# Substitutions in a minibinder against bacilliredoxin SAOUHSC_01610

Target, bacilliredoxin SAOUHSC_01610: MDMNFDLYMNGVVEQARNEIESAGYEQLTTAEDVDKVLKQDGTTLVMINSVCGCAGGIARPAASHALHYDVLPDRLVTVFAGQDKEATQRAREYFEGYAPSSPSFALVKDGKITEMIERHQIEGHDVMNVINQLQTLFNKYCEER

Starting binder: NREELIKELESYLFIYLYYFNKFLKAKEEYSSEEEIYEEFDYDDYDEARYALERAIKLLKELR

Computed backbone of the complex, before any changes:
């Protein structure tokens, strides 16, 4: 009985990783990997992944579909809250002024946080609403490609 | 439908129990609070709490 909970959770986590990686986000699992990406010039969208229901039902689908746009970040990465703790903690150190939030999105430009889409802006909203929020961020901070 | 709600409820209960057992294992393995709470941190706590709150909400919908 208790062994089944670990196996169940491993499946949930694996599916969540595969979904966001298949959408084109690079999984960052160490603090060093986070620094290598977030210190770069240009724009990086960080998706803070989670096992919660609104991550699977709203945030990950929005992360994928928002990319059907002509104004996009230079880089797409993800950290998994609760699973990849070192990477998540390091990424959150770049998000000055924001409390921890998952699922969420952070747009980092030239090594500095611009804006986040936090959990309260995701939970309770439909996927199209979150896609629109993401594309609004892209228009504000990113360049046409 | 009711069967889909029951499956969703069971899923959240499984997720909660995963985190509960993770906490118990951390307490068995480590003797200091610092080590225990490095292994079971805020994100772990938050995910467990969210799972239980969702399960309670789904149970109310099944009434």

Every structure and binding effect here was computed rather than measured, so read each as a prediction.

## 1. L17I/Y18F

With L17I/Y18F, the complex was predicted to form about as readily as before, and the starting binder remained the working design. In the binder's first helix, Ile17 still lay against target Phe5, while Phe18 kept target Asp6 and Met9 but lost Phe5. Binder Glu47 gained a hydrogen bond to the target's Cys52 backbone, perhaps compensating.

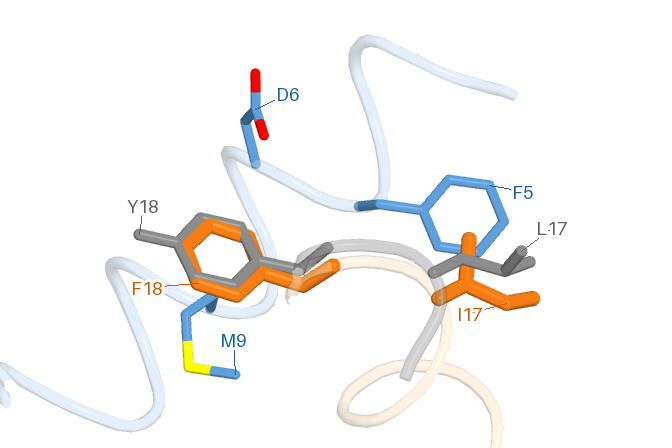
L17I/Y18F beside target Phe5, Asp6 and Met9, with old side chains gray, new ones orange and target residues blue. Here and below, any dashes link polar atoms that lie close in one sampled model; a bond that most other predictions lack is treated as absent in the text.

## 2. Y12W/F14L

Under Y12W/F14L, predicted affinity rose, and both substitutions were kept. In the first helix, Tyr12 had only grazed target Gly53, whereas the larger Trp12 rested against Cys52 and Gly53. Leu14 preserved the packing with target Phe5 and Tyr8. Binder Tyr50 also settled against target Gly53, hydrogen bonding to its backbone instead of Glu123. Fuller coverage of this patch may explain the pair's gain.

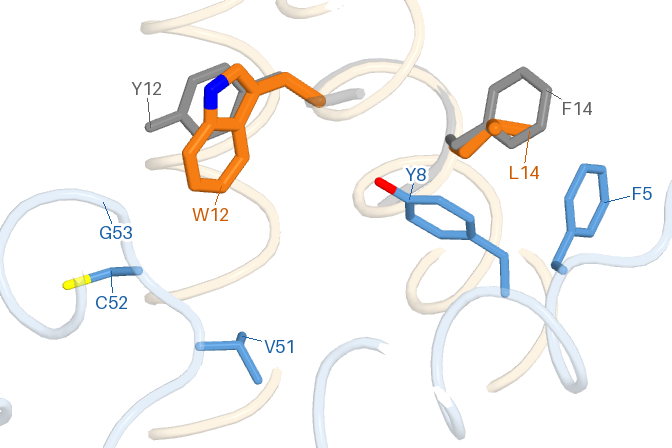
Y12W/F14L with target Phe5, Tyr8, Cys52 and Gly53.

## 3. D46Y/E47W

Introduced into the third helix, D46Y/E47W was a large setback for predicted binding and was dropped. Binder Asp46 had formed a salt bridge with target Arg119, while Glu47 had hydrogen bonded to target Ser50 and touched Val51. The mutant could not be placed reliably, so lost charge and added bulk are only plausible causes.

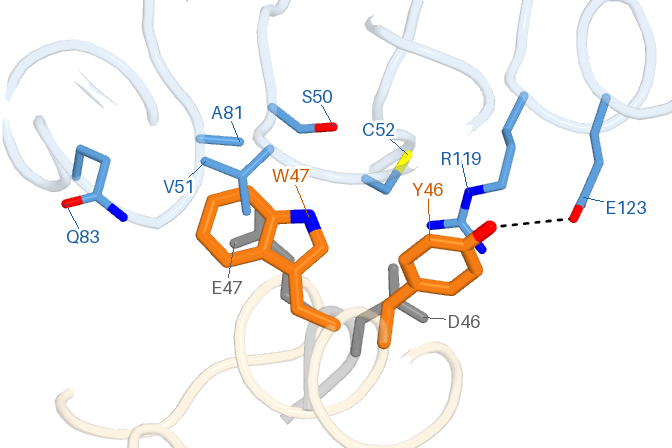
D46Y/E47W with target Ser50, Val51 and Arg119.

## 4. S11H

When S11H was evaluated, the binder was predicted to bind more strongly, and the substitution joined the working design. His11, in the first helix, kept serine's hydrogen bond to target Tyr8 and added packing against it. The likely advantage was a ring offering both polar atoms and a flat surface.

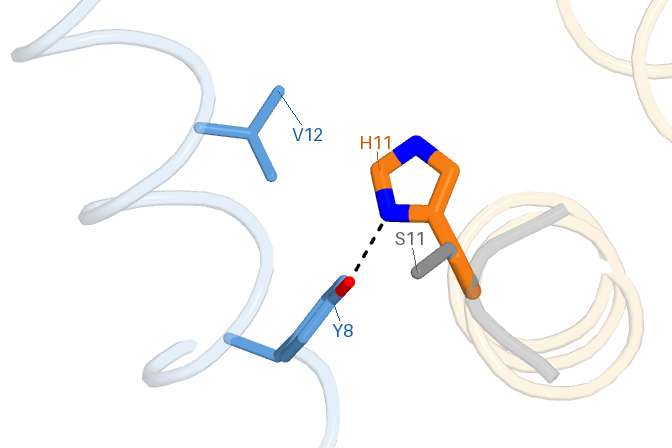
S11H beside target Tyr8 and Val12.

## 5. H11W/Y50L

The takeaway for H11W/Y50L was that predicted binding deteriorated sharply, so neither was kept. Binder His11 had engaged target Tyr8, and binder Tyr50 had covered target Cys52 and Gly53, hydrogen bonding to the latter's backbone. Tryptophan may have been too bulky, and leucine's side chain cannot hydrogen bond, but no dependable structure emerged to test either explanation.

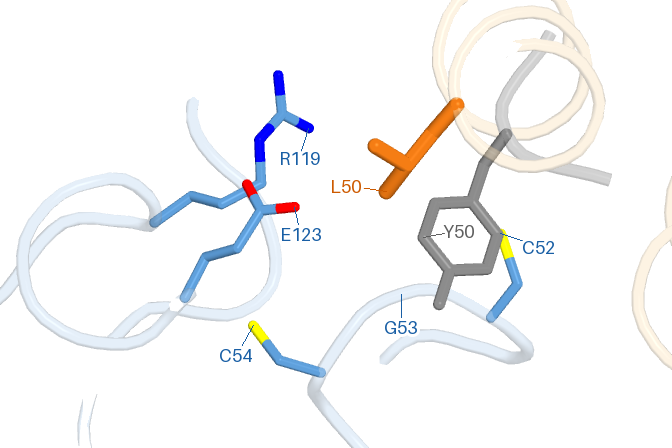
Y50L with target Cys52, Gly53, Arg119 and Glu123.

## 6. L14F/Y50F

The computed effect of L14F/Y50F on binding was roughly neutral, leaving the working design unchanged. Binder Phe14 met target Phe5 and Tyr8 as leucine had. In the third helix, Phe50 lacked the hydroxyl for bonding to target Gly53, but retained its packing and reached target Arg119. That hydrogen bond therefore seemed dispensable in this pairing.

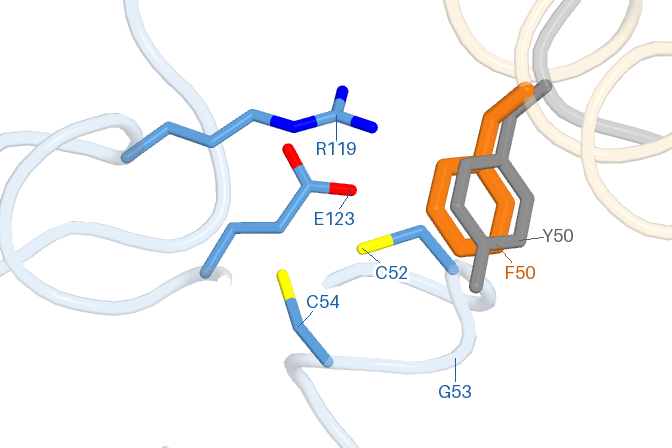
Y50F beside target Cys52, Gly53 and Arg119.

## 7. H11V/D44G

With H11V/D44G, the complex was expected to form far less readily, and the mutant was discarded. It removed both the histidine that bonded to target Tyr8 and a third-helix aspartate that paired with target Lys85. Glycine can also destabilize helices. The bound arrangement was uncertain, and neither substitution could be blamed alone.

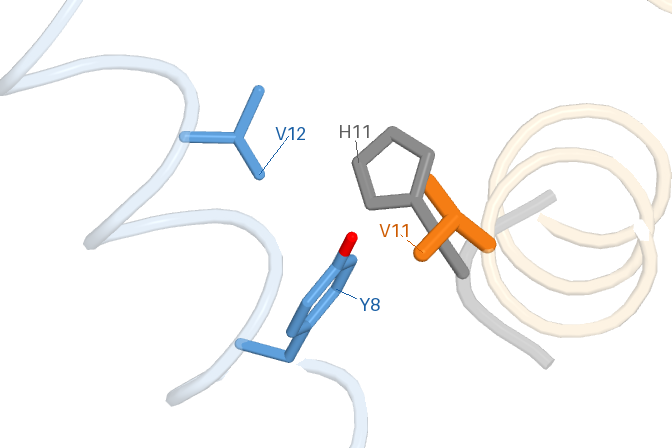
H11V with target Tyr8 and Val12.

## 8. E47D

Under E47D, modelled affinity moved upward, and the substitution was carried forward. Binder Asp47 kept the negative charge and the packing against target Val51, but lost the hydrogen bond to target Ser50. A shorter acid may fit this third-helix site more comfortably, though the contacts did not explain the gain.

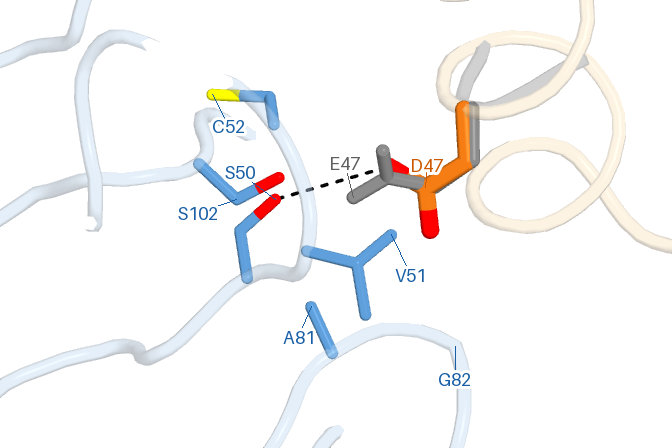
E47D beside target Ser50, Val51 and Cys52.

## 9. W12Y/D41T

Introduced together, W12Y/D41T dealt predicted binding a large setback and were not retained. Binder Tyr12 touched target Gly53 but lost tryptophan's contact with Cys52. In a binder loop, uncharged Thr41 still met target Lys85, without the salt bridge. Binder Tyr42 also left target Pro100, and binder Tyr50 lost its bond to target Gly53. Any of these losses could have contributed.

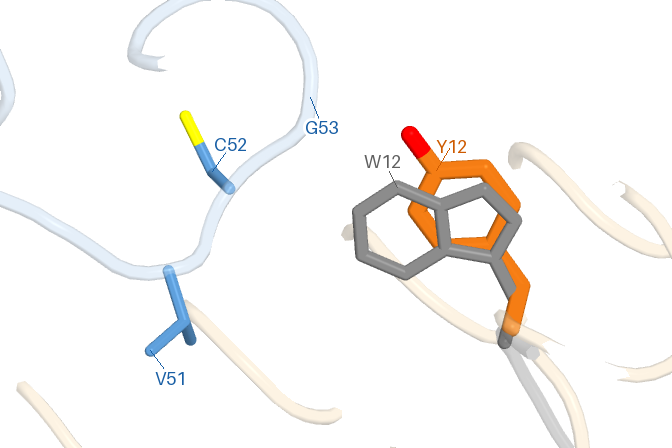
W12Y with target Val51, Cys52 and Gly53.

## 10. N21I

On evaluation, N21I was predicted to bind about as strongly as the working design and was not adopted. In the first helix, Asn21 had only brushed target Phe5, whereas hydrophobic Ile21 packed against it. Meanwhile, binder Lys25 lost its salt bridge with target Asp6, possibly cancelling any benefit.

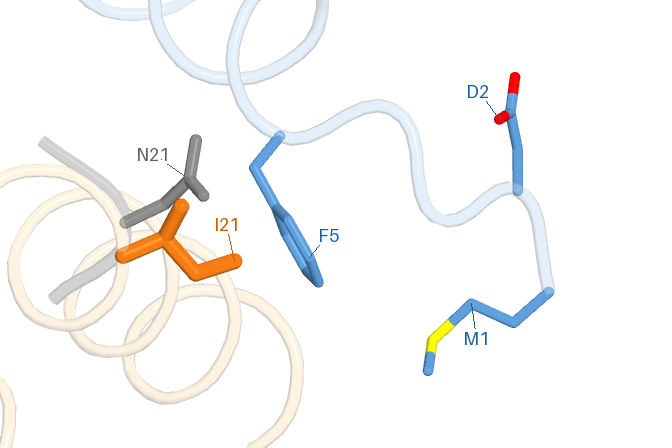
N21I beside target Met1, Asp2 and Phe5.

## 11. L17G/Y50D

For L17G/Y50D, the takeaway was that predicted binding improved, and both entered the working design. Binder Gly17 gave up most of leucine's contact with target Phe5. Binder Asp50 still touched target Cys52 and bonded to the Gly53 backbone, and it added a salt bridge with Arg119, despite lying near the target's negative Glu123. Binder Arg54 took over the packing against target Gly53 and paired with Glu123. The new charge pairs plausibly outweighed the lost packing, although neither substitution was tested alone.

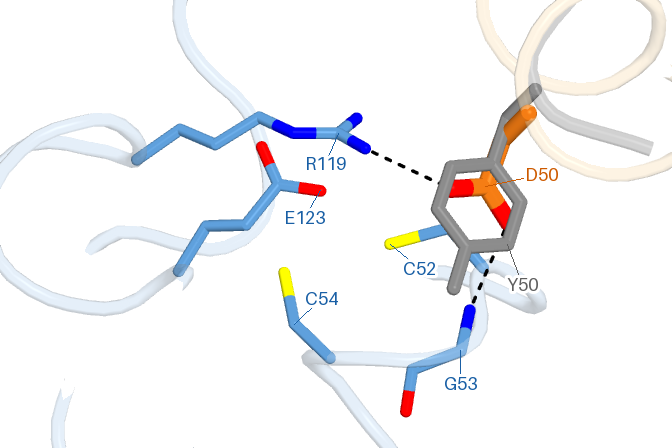
Y50D with target Cys52, Gly53, Arg119 and Glu123.

## 12. L14M/E39D

The effect of L14M/E39D on modelled binding was about neutral, so the working design stood. Binder Met14 kept leucine's contacts with target Phe5 and Tyr8 and also reached Asn4, suggesting that this site accepts various hydrophobic shapes. Position 39, in the binder's second helix, made no lasting target contact with either acid.

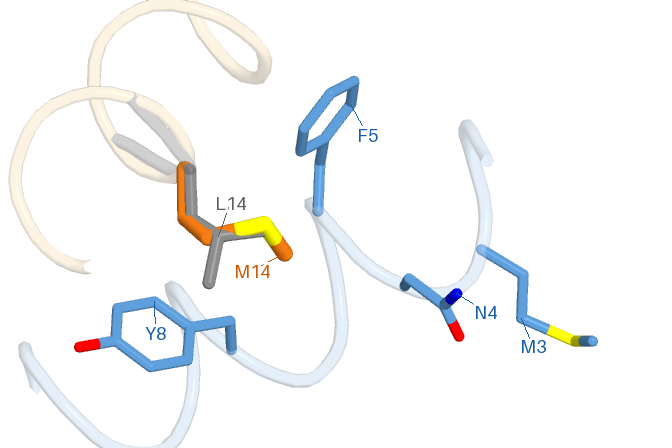
L14M beside target Asn4, Phe5 and Tyr8.

## 13. N21Q

With N21Q, the complex was predicted to form much less readily, and asparagine stayed. Binder Asn21 by now rested against target Phe5, and glutamine's extra methylene may have pushed its polar amide somewhere unsuitable. With no trustworthy placement of the mutant, the size of the loss remained unexplained.

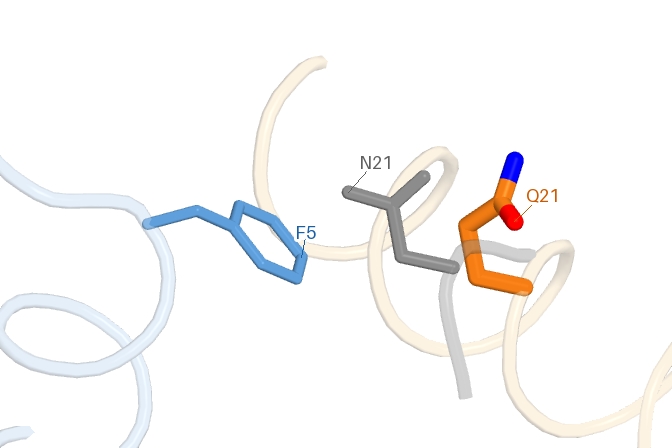
N21Q with target Phe5.

## 14. D44M

Under D44M, computed affinity fell steeply, and the substitution was rejected. Uncharged methionine could not replace binder Asp44's salt bridge with target Lys85, and the mutant's binding geometry was unresolved. This single substitution suggested that the acid mattered, consistent with H11V/D44G.

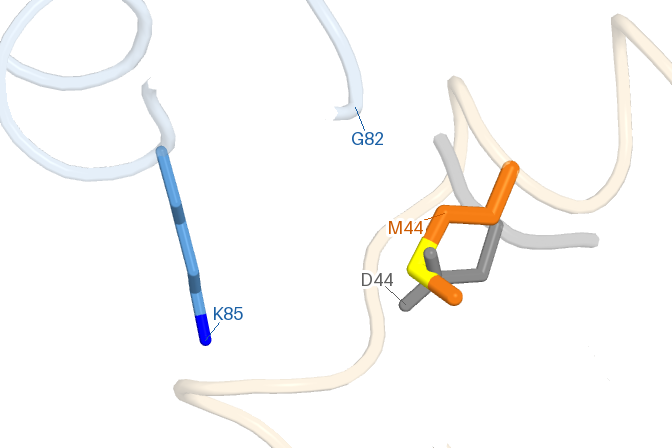
D44M with target Gly82 and Lys85.

## 15. N21W/K22Y

Introduced into the first helix, N21W/K22Y was a major setback for predicted binding and was set aside. Binder Asn21 had touched target Phe5, while binder Lys22 had sat near the similarly positive target Lys85. The bulky rings may have cost more than easing that repulsion gained, but their contacts could not be established.

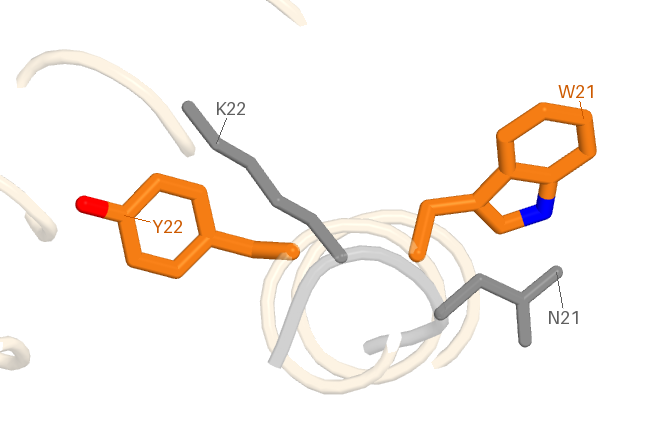
N21W/K22Y, with the previous binder superimposed on the mutant's pose.

## 16. E10P/H11D

Once evaluated, E10P/H11D was predicted to bind far more weakly than the working design and was dropped. Binder position 10 made no stable target contact before or after. Binder Asp11 still bonded to and packed against target Tyr8, but lost histidine's contact with Val12. Binder Ile15 gained target Tyr8, while binder Tyr42 lost target Pro100. Proline may have distorted the first helix, or aspartate offered too little surface.

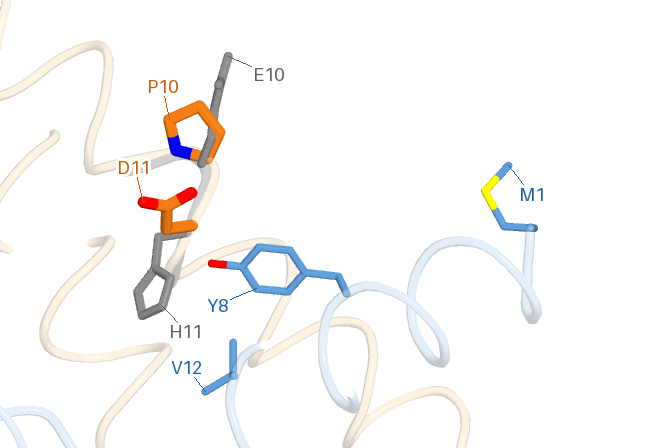
E10P/H11D beside target Met1, Tyr8 and Val12.

## The final design

The best design carried S11H/Y12W/F14L/L17G/E47D/Y50D. It was predicted to bind far better than the starting binder, with a confidently modelled interface.

Final binder: NREELIKELEHWLLIYGYYFNKFLKAKEEYSSEEEIYEEFDYDDYDDARDALERAIKLLKELR

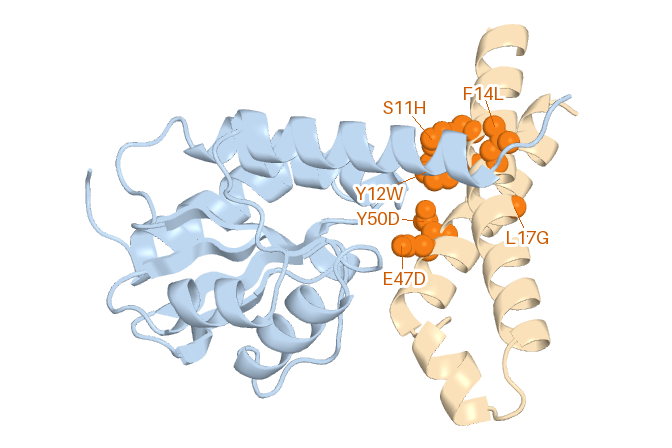
The final complex, with the target pale blue, the binder pale orange and substituted side chains as orange spheres.

## What this target wants from a binder

Along the binder's first helix, the predictions favored rings and hydrophobic side chains: histidine at 11 against target Tyr8 and Val12, tryptophan at 12 over target Cys52 and Gly53, and leucine or a similar residue at 14 against target Phe5 and Tyr8. Binder Ile15, Tyr18 and Tyr19 covered target Met9.

In the third helix and preceding loop, they favored aspartates: at 41 and 44 for target Lys85, at 46 and 50 for target Arg119, and at 47 beside target Val51. Binder Asp43 and Arg54, never varied, paired with target Arg92 and Glu123, respectively.

The predictions argued against replacing binder Asp44 with an uncharged residue or Asn21 with glutamine. Less certainly, because the substitutions came in pairs, they disfavored removing the acids at 41, 46 and 47, giving up His11 or Trp12, adding bulky aromatics at 21 and 22, and putting proline in the first helix.